# Side-chain preferences at a nanobody interface with ArsD

The starting design is a nanobody that rests its three binding loops (CDRs) and part of its framework against ArsD, a bacterial metallochaperone for arsenite efflux.

ArsD sequence: MKTIEIFDPSLCCSTGVCGPSVDTDLMRIASSLDKLKKQGAIILRHNLNTEPQAYIDHPLVNEQLTKFGVDILPITVVDGEIVLTKKYPTDAQLENWTGLTI

Starting nanobody: QVQLQESGGGLVQAGGSLRLSCAASGRTDGILIMGWFRQAPGKEREFVAAIEWSGGSTNYADSVKGRFTISRDNAKNTVYLQMNSLKPEDTAVYYCAALWLLPGIPLYIYWGQGTQVTVSS

Predicted starting complex, target first:
Amino acid sequence: MKTIEIFDPSLCCSTGVCGPSVDTDLMRIASSLDKLKKQGAIILRHNLNTEPQAYIDHPLVNEQLTKFGVDILPITVVDGEIVLTKKYPTDAQLENWTGLTI
Amino acid sequence: QVQLQESGGGLVQAGGSLRLSCAASGRTDGILIMGWFRQAPGKEREFVAAIEWSGGSTNYADSVKGRFTISRDNAKNTVYLQMNSLKPEDTAVYYCAALWLLPGIPLYIYWGQGTQVTVSS
């Protein structure tokens, strides 16, 4: 089972319901990640507001931010390698990486 | 380079209020986010509050929601933390932080020196 890290942009909250508009993809990803965590998946989620050091300390993530700015976020890292930028993973991608069913 | 100068810490009775200030100087054109972290003795540094420099969106730790308010004065490059209804559990060194990014320069965080807040019961 692979370790998944998601590096979010600056978010008011991870569920997408606290900003000026509802973000249904944020609602979906939060629900899907919770279901996988409850099955024992190793998933870390970082917010640029609350955990800036995680972005600075990750050489690949910082390199992407250096080159492309904050619009490159979100970034998904699986087992230390960047596999997705600018989008959240689909449920199918999450299932493939974890070997679990959402 | 960015320098952060904090002020406003001190000793206060439980239930009281303090207002922290943090003034940024130097290369402030790259500031994305300013905010506050705190560290109590024997504990890890923890997030308190942040404000996005563009747009003014705010975020708070659950432990301070409803009691603390972060605000900014962009003309003075200054962020404020209004701390109301203080509890002994709020006792910590409070650090100002500025998250900084410009094209071609790696993401970096600048820290203030810290200011002590002590809340007596």

All structures and binding outcomes here are computed, with none measured experimentally. Numbering is sequential along each chain, and residues belong to the nanobody unless assigned to ArsD.

CDR2 meets the ArsD loops at Ser10–Cys12 and Asn49, while CDR3 lies across a largely helical surface from ArsD Pro52 to Gly69. CDR1 contacts ArsD Leu48 and Asn49, and framework residues Phe37 and Phe47 rest on ArsD Pro52 and Thr50, respectively. Each variant is built from, and compared with, the best design so far, called the parent sequence.

## CDR3 and the target helices

Variant 1 combines p.Pro103Ala, p.Gly104Asp and p.Leu107Glu. In the parent sequence, Pro103 grazes ArsD Thr66 and Gly104 shares a backbone hydrogen bond with it. Leu107 covers ArsD Tyr55 and Ile56 while its backbone bonds to ArsD Asn62. The substitutions make predicted binding far weaker. No reliable pose emerges, but placing a carboxylate against a hydrophobic patch is a plausible cost.

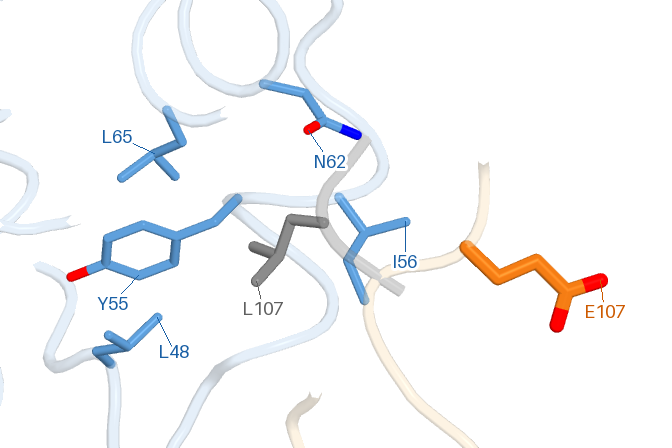
Substitution p.Leu107Glu overlaid on the parent pose, with the old side chain gray, the new one orange and ArsD residues, including Tyr55, Ile56 and Asn62, blue. Each close-up shows one of several predicted models, with close polar atoms joined by dashes; the text goes by what most predictions agree on, which may be fewer bonds.

Variant 2 carries p.Glu52Arg, p.Leu99Ile and p.Ile105Phe. Glu52 lies against ArsD Ser10, Leu99 against ArsD Leu48 and Pro52, and Ile105 just reaches ArsD Thr66. The set is worth examining because it leaves predicted binding about the same, and it is not adopted. Ile99 keeps both partners, Arg52 and Phe105 make only glancing contact, and Ile109 gains ArsD Gln53. Small gains and losses may cancel.

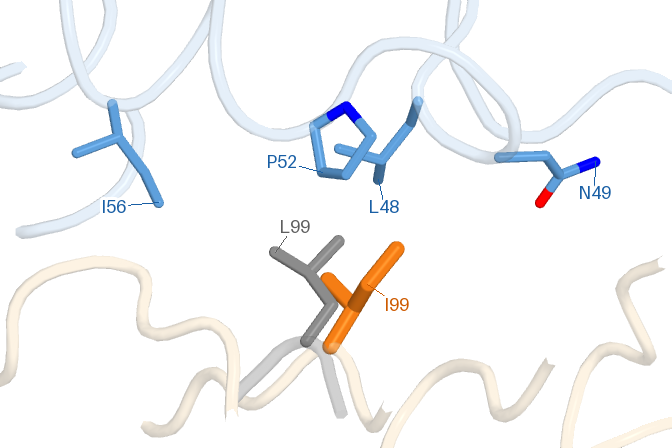
Substitution p.Leu99Ile beside ArsD Leu48, Asn49, Pro52 and Ile56.

Variant 3 introduces p.Ala50Leu, p.Glu52Leu, p.Leu101Lys and p.Leu107Phe. Ala50 contacts ArsD Asn49, Glu52 meets ArsD Ser10, Leu101 rests on ArsD Leu65 and Gly69, and Leu107 on ArsD Tyr55 and Ile56. The modelled result is a large regression from the parent sequence. The complex cannot be placed with confidence, so crowding at position 50 and charge at position 101 are only candidate explanations.

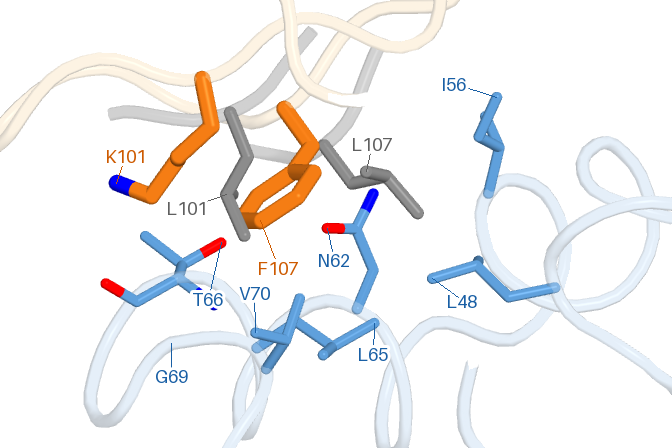
Substitutions p.Leu107Phe and p.Leu101Lys overlaid on the parent pose, near ArsD Ile56, Leu65 and Gly69.

## CDR2 and the region around ArsD Asn49 and Pro52

Variant 4 comprises p.Glu52Tyr, p.Asn59Phe, p.Leu99Phe and p.Pro103Arg. Asn59 hydrogen-bonds to the backbone of ArsD Leu11 and Cys12 and touches ArsD Asn49; the other positions meet ArsD Ser10, Leu48, Pro52 and, faintly, Thr66. These changes make computed binding much weaker. No dependable structure results. Phenylalanine cannot reproduce the amide's hydrogen bonds, and three new aromatic rings may exceed the available space.

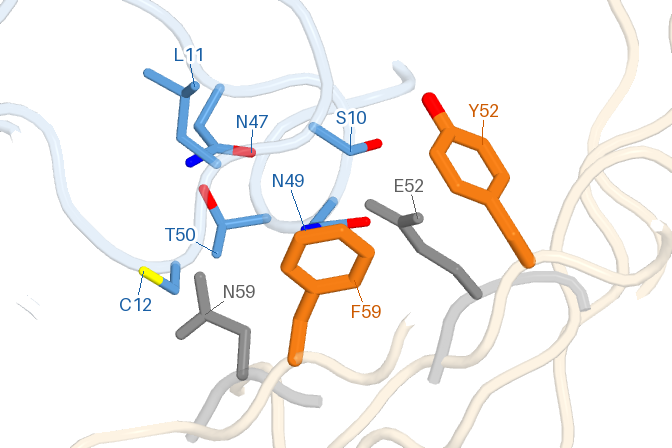
Substitutions p.Asn59Phe and p.Glu52Tyr with ArsD Ser10, Leu11, Cys12 and Asn49.

Variant 5 brings together p.Glu52Asp, p.Ser57Thr and p.Ile109Leu. Glu52 contacts ArsD Ser10, Ser57 has no stable partner, and Ile109 sits on ArsD Pro52 and Ile56. The combination merits attention because it improves predicted binding, and it becomes the parent sequence. Asp52 and Leu109 keep their predecessors' partners, while Thr57 now lies against ArsD Leu11 and Cys12 and bonds through its backbone to ArsD Asn49. Asn59 also gains a hydrogen bond to that asparagine, and Leu99 reaches ArsD Ile56. Threonine's extra methyl group may help seat CDR2, although its contribution is not isolated.

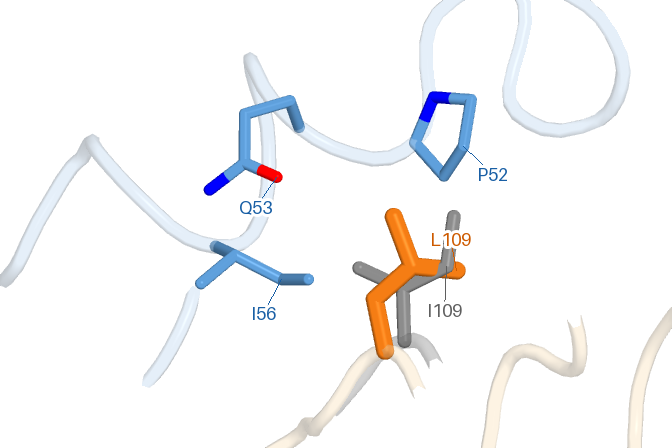
Substitution p.Ile109Leu beside ArsD Pro52, Gln53 and Ile56.

Variant 6 applies p.Asp52Glu, p.Thr57Ser and p.Leu109Ile, reversing the changes at those contacts, and adds p.Leu102Ile where there is no persistent contact. The prediction is a steep decline from the parent sequence. Ser57 disengages, Asn59 loses its bond to ArsD Asn49 and its contact with ArsD Thr50, and Leu99 leaves ArsD Ile56. A new hydrogen bond from Glu52 to ArsD Ser10 apparently cannot compensate, which supports the value of the previous three substitutions as a group.

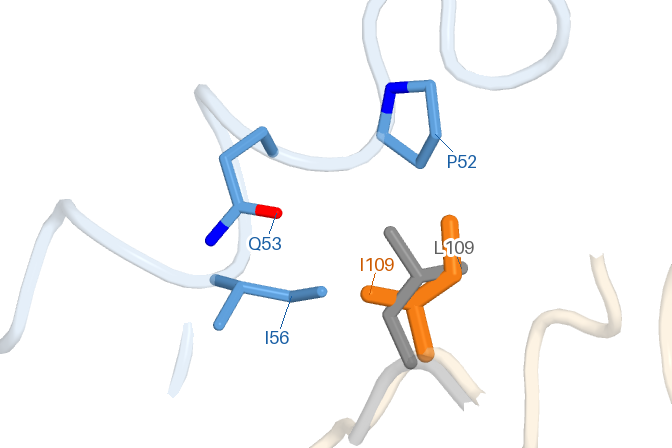
Substitution p.Leu109Ile beside ArsD Pro52, Gln53 and Ile56.

Variant 7 contains p.Thr58Val, p.Leu99Ile and p.Ile105Leu. Thr58 brushes ArsD Cys12 and Asn49, Leu99 spans ArsD Leu48, Pro52 and Ile56, and Ile105 grazes ArsD Thr66. The substitutions make expected binding far weaker. Val58 has no lasting contact, Ile99 misses ArsD Ile56, and both Thr57 and Asn59 lose their hydrogen bonds to ArsD Asn49. Since variant 2 tolerates Ile99, albeit in another background, disturbance of CDR2 seems the likelier cause.

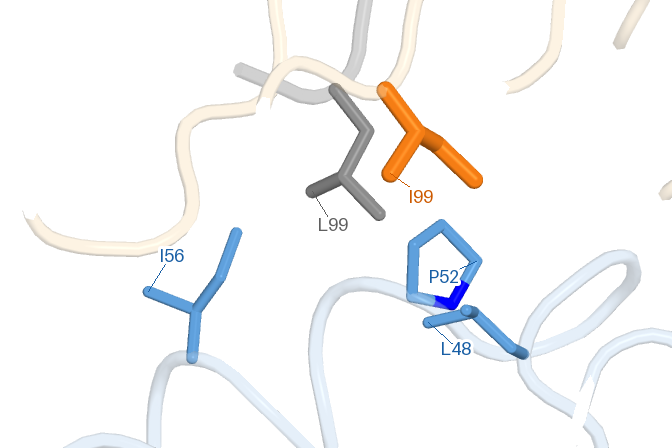
Substitution p.Leu99Ile with ArsD Leu48, Pro52 and Ile56.

Variant 8 combines p.Asn59Val, p.Gly104Ser, p.Ile105Leu and p.Leu109Val. Asn59 bonds to ArsD Leu11 and Asn49, Gly104 bonds to ArsD Thr66, which Ile105 skims, and Leu109 covers ArsD Pro52 and Ile56. The set is of interest because it severely impairs modelled binding. Val59 touches ArsD Cys12 and Asn49 without hydrogen bonding, Ser104 loses the backbone bond, and the shorter Val109 no longer reaches ArsD Pro52. Both polar and hydrophobic losses probably contribute.

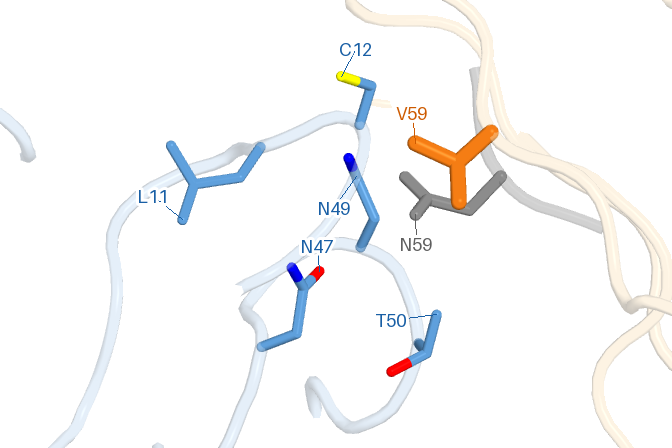
Substitution p.Asn59Val near ArsD Leu11, Cys12, Asn49 and Thr50.

## CDR1 and the adjoining CDR3 surface

Variant 9 carries p.Leu32Pro, p.Ile33Tyr, p.Gly104Tyr and p.Leu107Tyr. Leu32 contacts ArsD Val70, Ile33 meets ArsD Leu48 and Asn49, Gly104 bonds to ArsD Thr66, and Leu107 covers ArsD Tyr55 and Ile56. The computed outcome is a major regression from the parent sequence. There is no trustworthy pose to interpret, though proline could distort CDR1 and the tyrosines could crowd the interface.

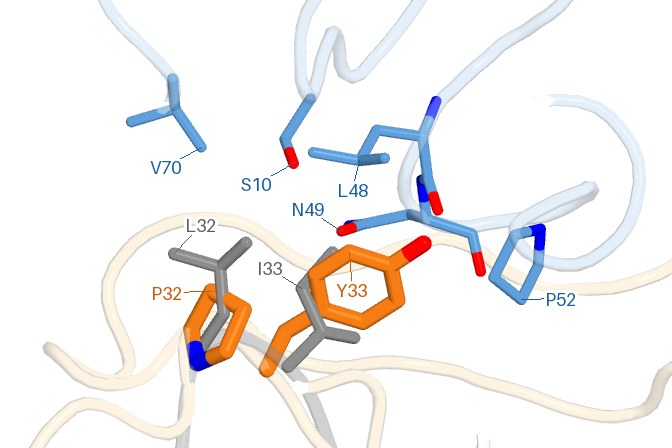
Substitutions p.Ile33Tyr and p.Leu32Pro overlaid on the parent pose, near ArsD Leu48, Asn49 and Val70.

Variant 10 alters the same CDR1 contacts with p.Leu32Ile and p.Ile33Met, alongside p.Leu102Glu and p.Tyr108Leu. Leu102 has no regular partner, and Tyr108 only brushes ArsD Ile56. Together they make predicted binding stronger, and all four enter the parent sequence. Met33 lies against ArsD Asn49 and Pro52, the other three touch the target only lightly, and Leu99 loses ArsD Ile56. Flexible methionine may fit this surface better, but the contacts do not clearly explain the gain.

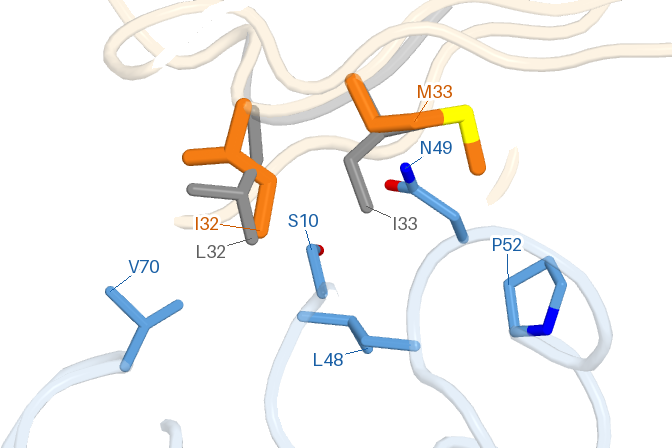
Substitutions p.Ile33Met and p.Leu32Ile with ArsD Leu48, Asn49, Pro52 and Val70.

Variant 11 introduces p.Leu99Ile, p.Gly104Val and p.Leu107Pro. Leu99 contacts ArsD Leu48 and Pro52, Gly104 now merely grazes ArsD Thr66, and Leu107 engages ArsD Tyr55, Ile56 and Asn62. The variant deserves a look because it greatly impairs predicted binding. Positions 99 and 104 keep their contacts, but Leu101 leaves ArsD Leu65. Pro107 rests on ArsD Ile56, Asn62 and Thr66, giving up ArsD Tyr55 and the backbone hydrogen bond. Proline's short reach and lack of an amide hydrogen may be responsible.

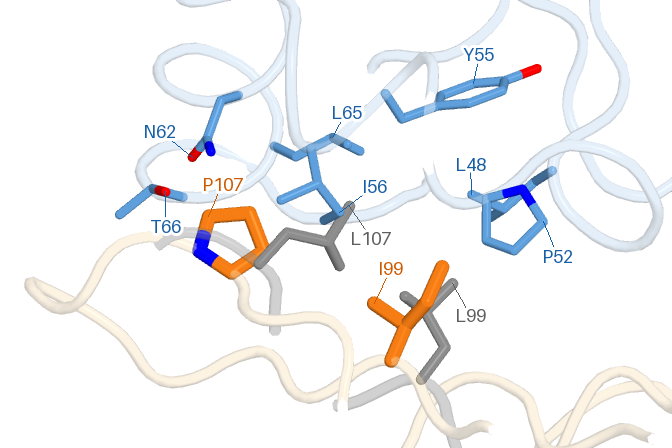
Substitutions p.Leu107Pro and p.Leu99Ile near ArsD Leu48, Pro52, Tyr55, Ile56 and Asn62.

Variant 12 comprises p.Ile32Leu, p.Thr57Gly and p.Leu107Gly. Ile32 skims ArsD Leu48 and Val70, Thr57 engages ArsD Leu11, Cys12 and Asn49, and Leu107 covers ArsD Tyr55 and Ile56. The changes make modelled binding much weaker. Leu32 remains peripheral, Gly57 detaches, and Gly107 offers only backbone bonds to ArsD Asn62 and Thr66. Further hydrogen bonds appear at Asp52 and Ile105, but seemingly cannot replace the lost side-chain packing.

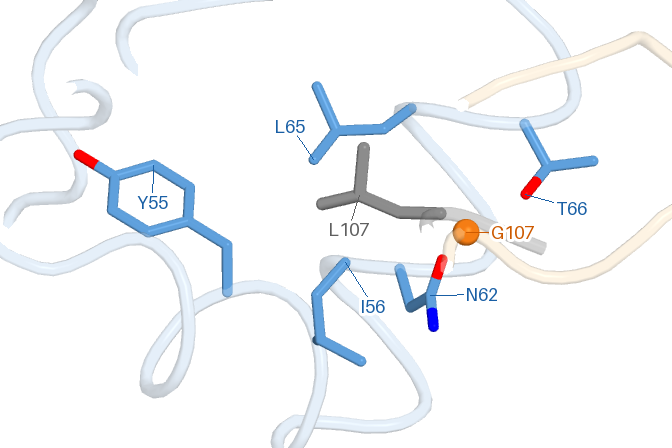
Substitution p.Leu107Gly beside ArsD Tyr55, Ile56, Asn62 and Thr66.

## The base of CDR2 and the ArsD Leu65 patch

Variant 13 contains p.Ile32Ala, p.Ala50Leu, p.Thr57Tyr and p.Thr58Trp. Ile32 and Thr58 make marginal contacts, Ala50 abuts ArsD Asn49, and Thr57 lies on ArsD Leu11 and Cys12. The prediction is a large step back from the parent sequence. The binding geometry is unresolved, but three enlarged side chains may overfill the CDR2 interface.

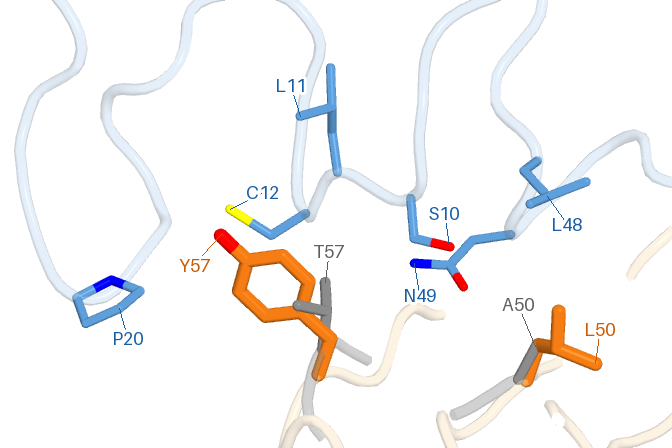
Substitutions p.Thr57Tyr and p.Ala50Leu with ArsD Leu11, Cys12 and Asn49.

Variant 14 combines p.Ala50Ser, p.Leu101Thr and p.Ile105Val. Ala50 meets ArsD Asn49, Leu101 covers ArsD Leu65 and Gly69, and Ile105 brushes ArsD Thr66. The substitutions make computed binding far weaker. Ser50 and Asp52 gain hydrogen bonds to ArsD Asn49 while Thr57 loses its own, and Thr101 has no stable contact. Threonine is probably too short and polar for the ArsD Leu65 patch, although the CDR2 rearrangement may also matter.

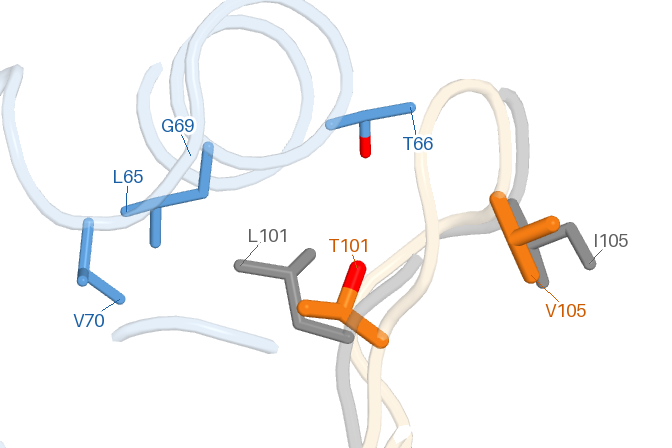
Substitutions p.Leu101Thr and p.Ile105Val near ArsD Leu65, Thr66 and Gly69.

Variant 15 carries p.Ala50Ser, p.Asp52Gln and p.Asn59Ser. Ala50 and Asp52 touch ArsD Asn49 and Ser10, respectively, while Asn59 engages ArsD Leu11, Asn49 and Thr50. The set is worth considering because it impairs expected binding. All three new residues hydrogen-bond to ArsD Asn49, and Gln52 also bonds to ArsD Ser10, but Ser59 loses ArsD Thr50. The added bonds may not repay the cost of removing water from polar groups.

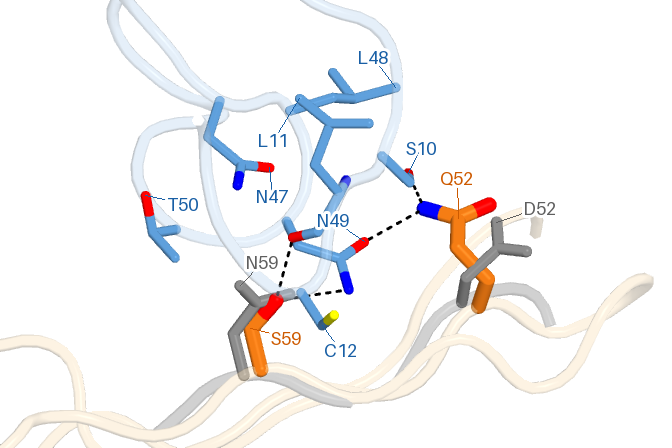
Substitutions p.Asn59Ser and p.Asp52Gln with ArsD Ser10, Leu11, Asn49 and Thr50.

Variant 16 joins p.Asn59Ser, at that same site, with p.Leu101Ile and p.Leu109Phe. Leu101 contacts ArsD Leu65 and Gly69, and Leu109 contacts ArsD Pro52 and Ile56. The modelled result is a regression from the parent sequence. Ser59 keeps the hydrogen bonds but again loses ArsD Thr50, Ile101 trades ArsD Gly69 for Thr66, and Phe109 retains both partners. Leu99 and Leu107 even gain contacts. The loss shared with variant 15 suggests that asparagine's reach matters, though neither variant isolates it.

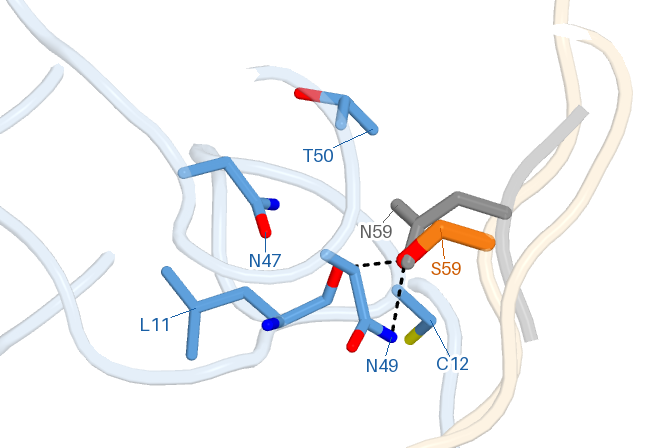
Substitution p.Asn59Ser beside ArsD Leu11, Asn49 and Thr50.

## The interface as a whole

The best design is variant 10, predicted to bind far better than the starting nanobody through a confidently modelled interface. It inherits p.Glu52Asp, p.Ser57Thr and p.Ile109Leu from variant 5 and adds p.Leu32Ile, p.Ile33Met, p.Leu102Glu and p.Tyr108Leu.

Final nanobody: QVQLQESGGGLVQAGGSLRLSCAASGRTDGIIMMGWFRQAPGKEREFVAAIDWSGGTTNYADSVKGRFTISRDNAKNTVYLQMNSLKPEDTAVYYCAALWLEPGIPLLLYWGQGTQVTVSS

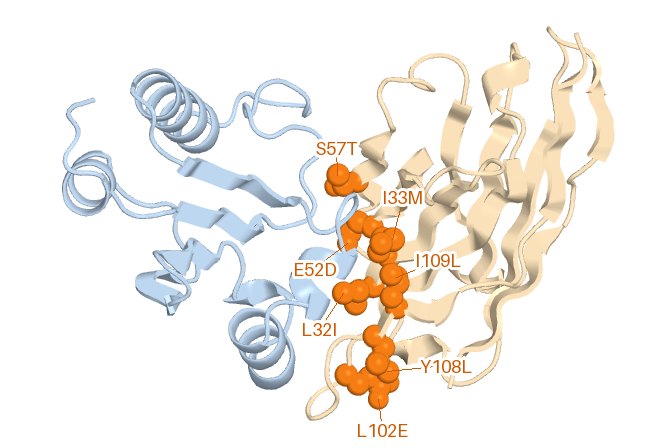
The final complex, with ArsD pale blue, the nanobody pale orange and side chains that differ from the start as orange spheres.

Against the ArsD loops, the predictions favor compact residues that combine close fit with hydrogen bonding. Thr57 and Asn59 link ArsD Leu11 and Asn49, supported by a small Ala50 and a short Asp52. Along the helical surface they favor leucines: Leu99 on ArsD Leu48 and Pro52, Leu101 on ArsD Leu65 and Gly69, Leu109 on ArsD Pro52 and Ile56, and Leu107 on ArsD Tyr55 and Ile56, with its backbone free to bond to ArsD Asn62. Met33, Phe37 and Phe47 add hydrophobic cover over ArsD Asn49, Thr50 and Pro52.

Because the substitutions come in groups, these individual preferences remain inferences. Within that limit, the predictions disfavor loading CDR2 with bulky residues, shortening or charging the contacting CDR3 leucines, and trading close packing for extra hydrogen bonds.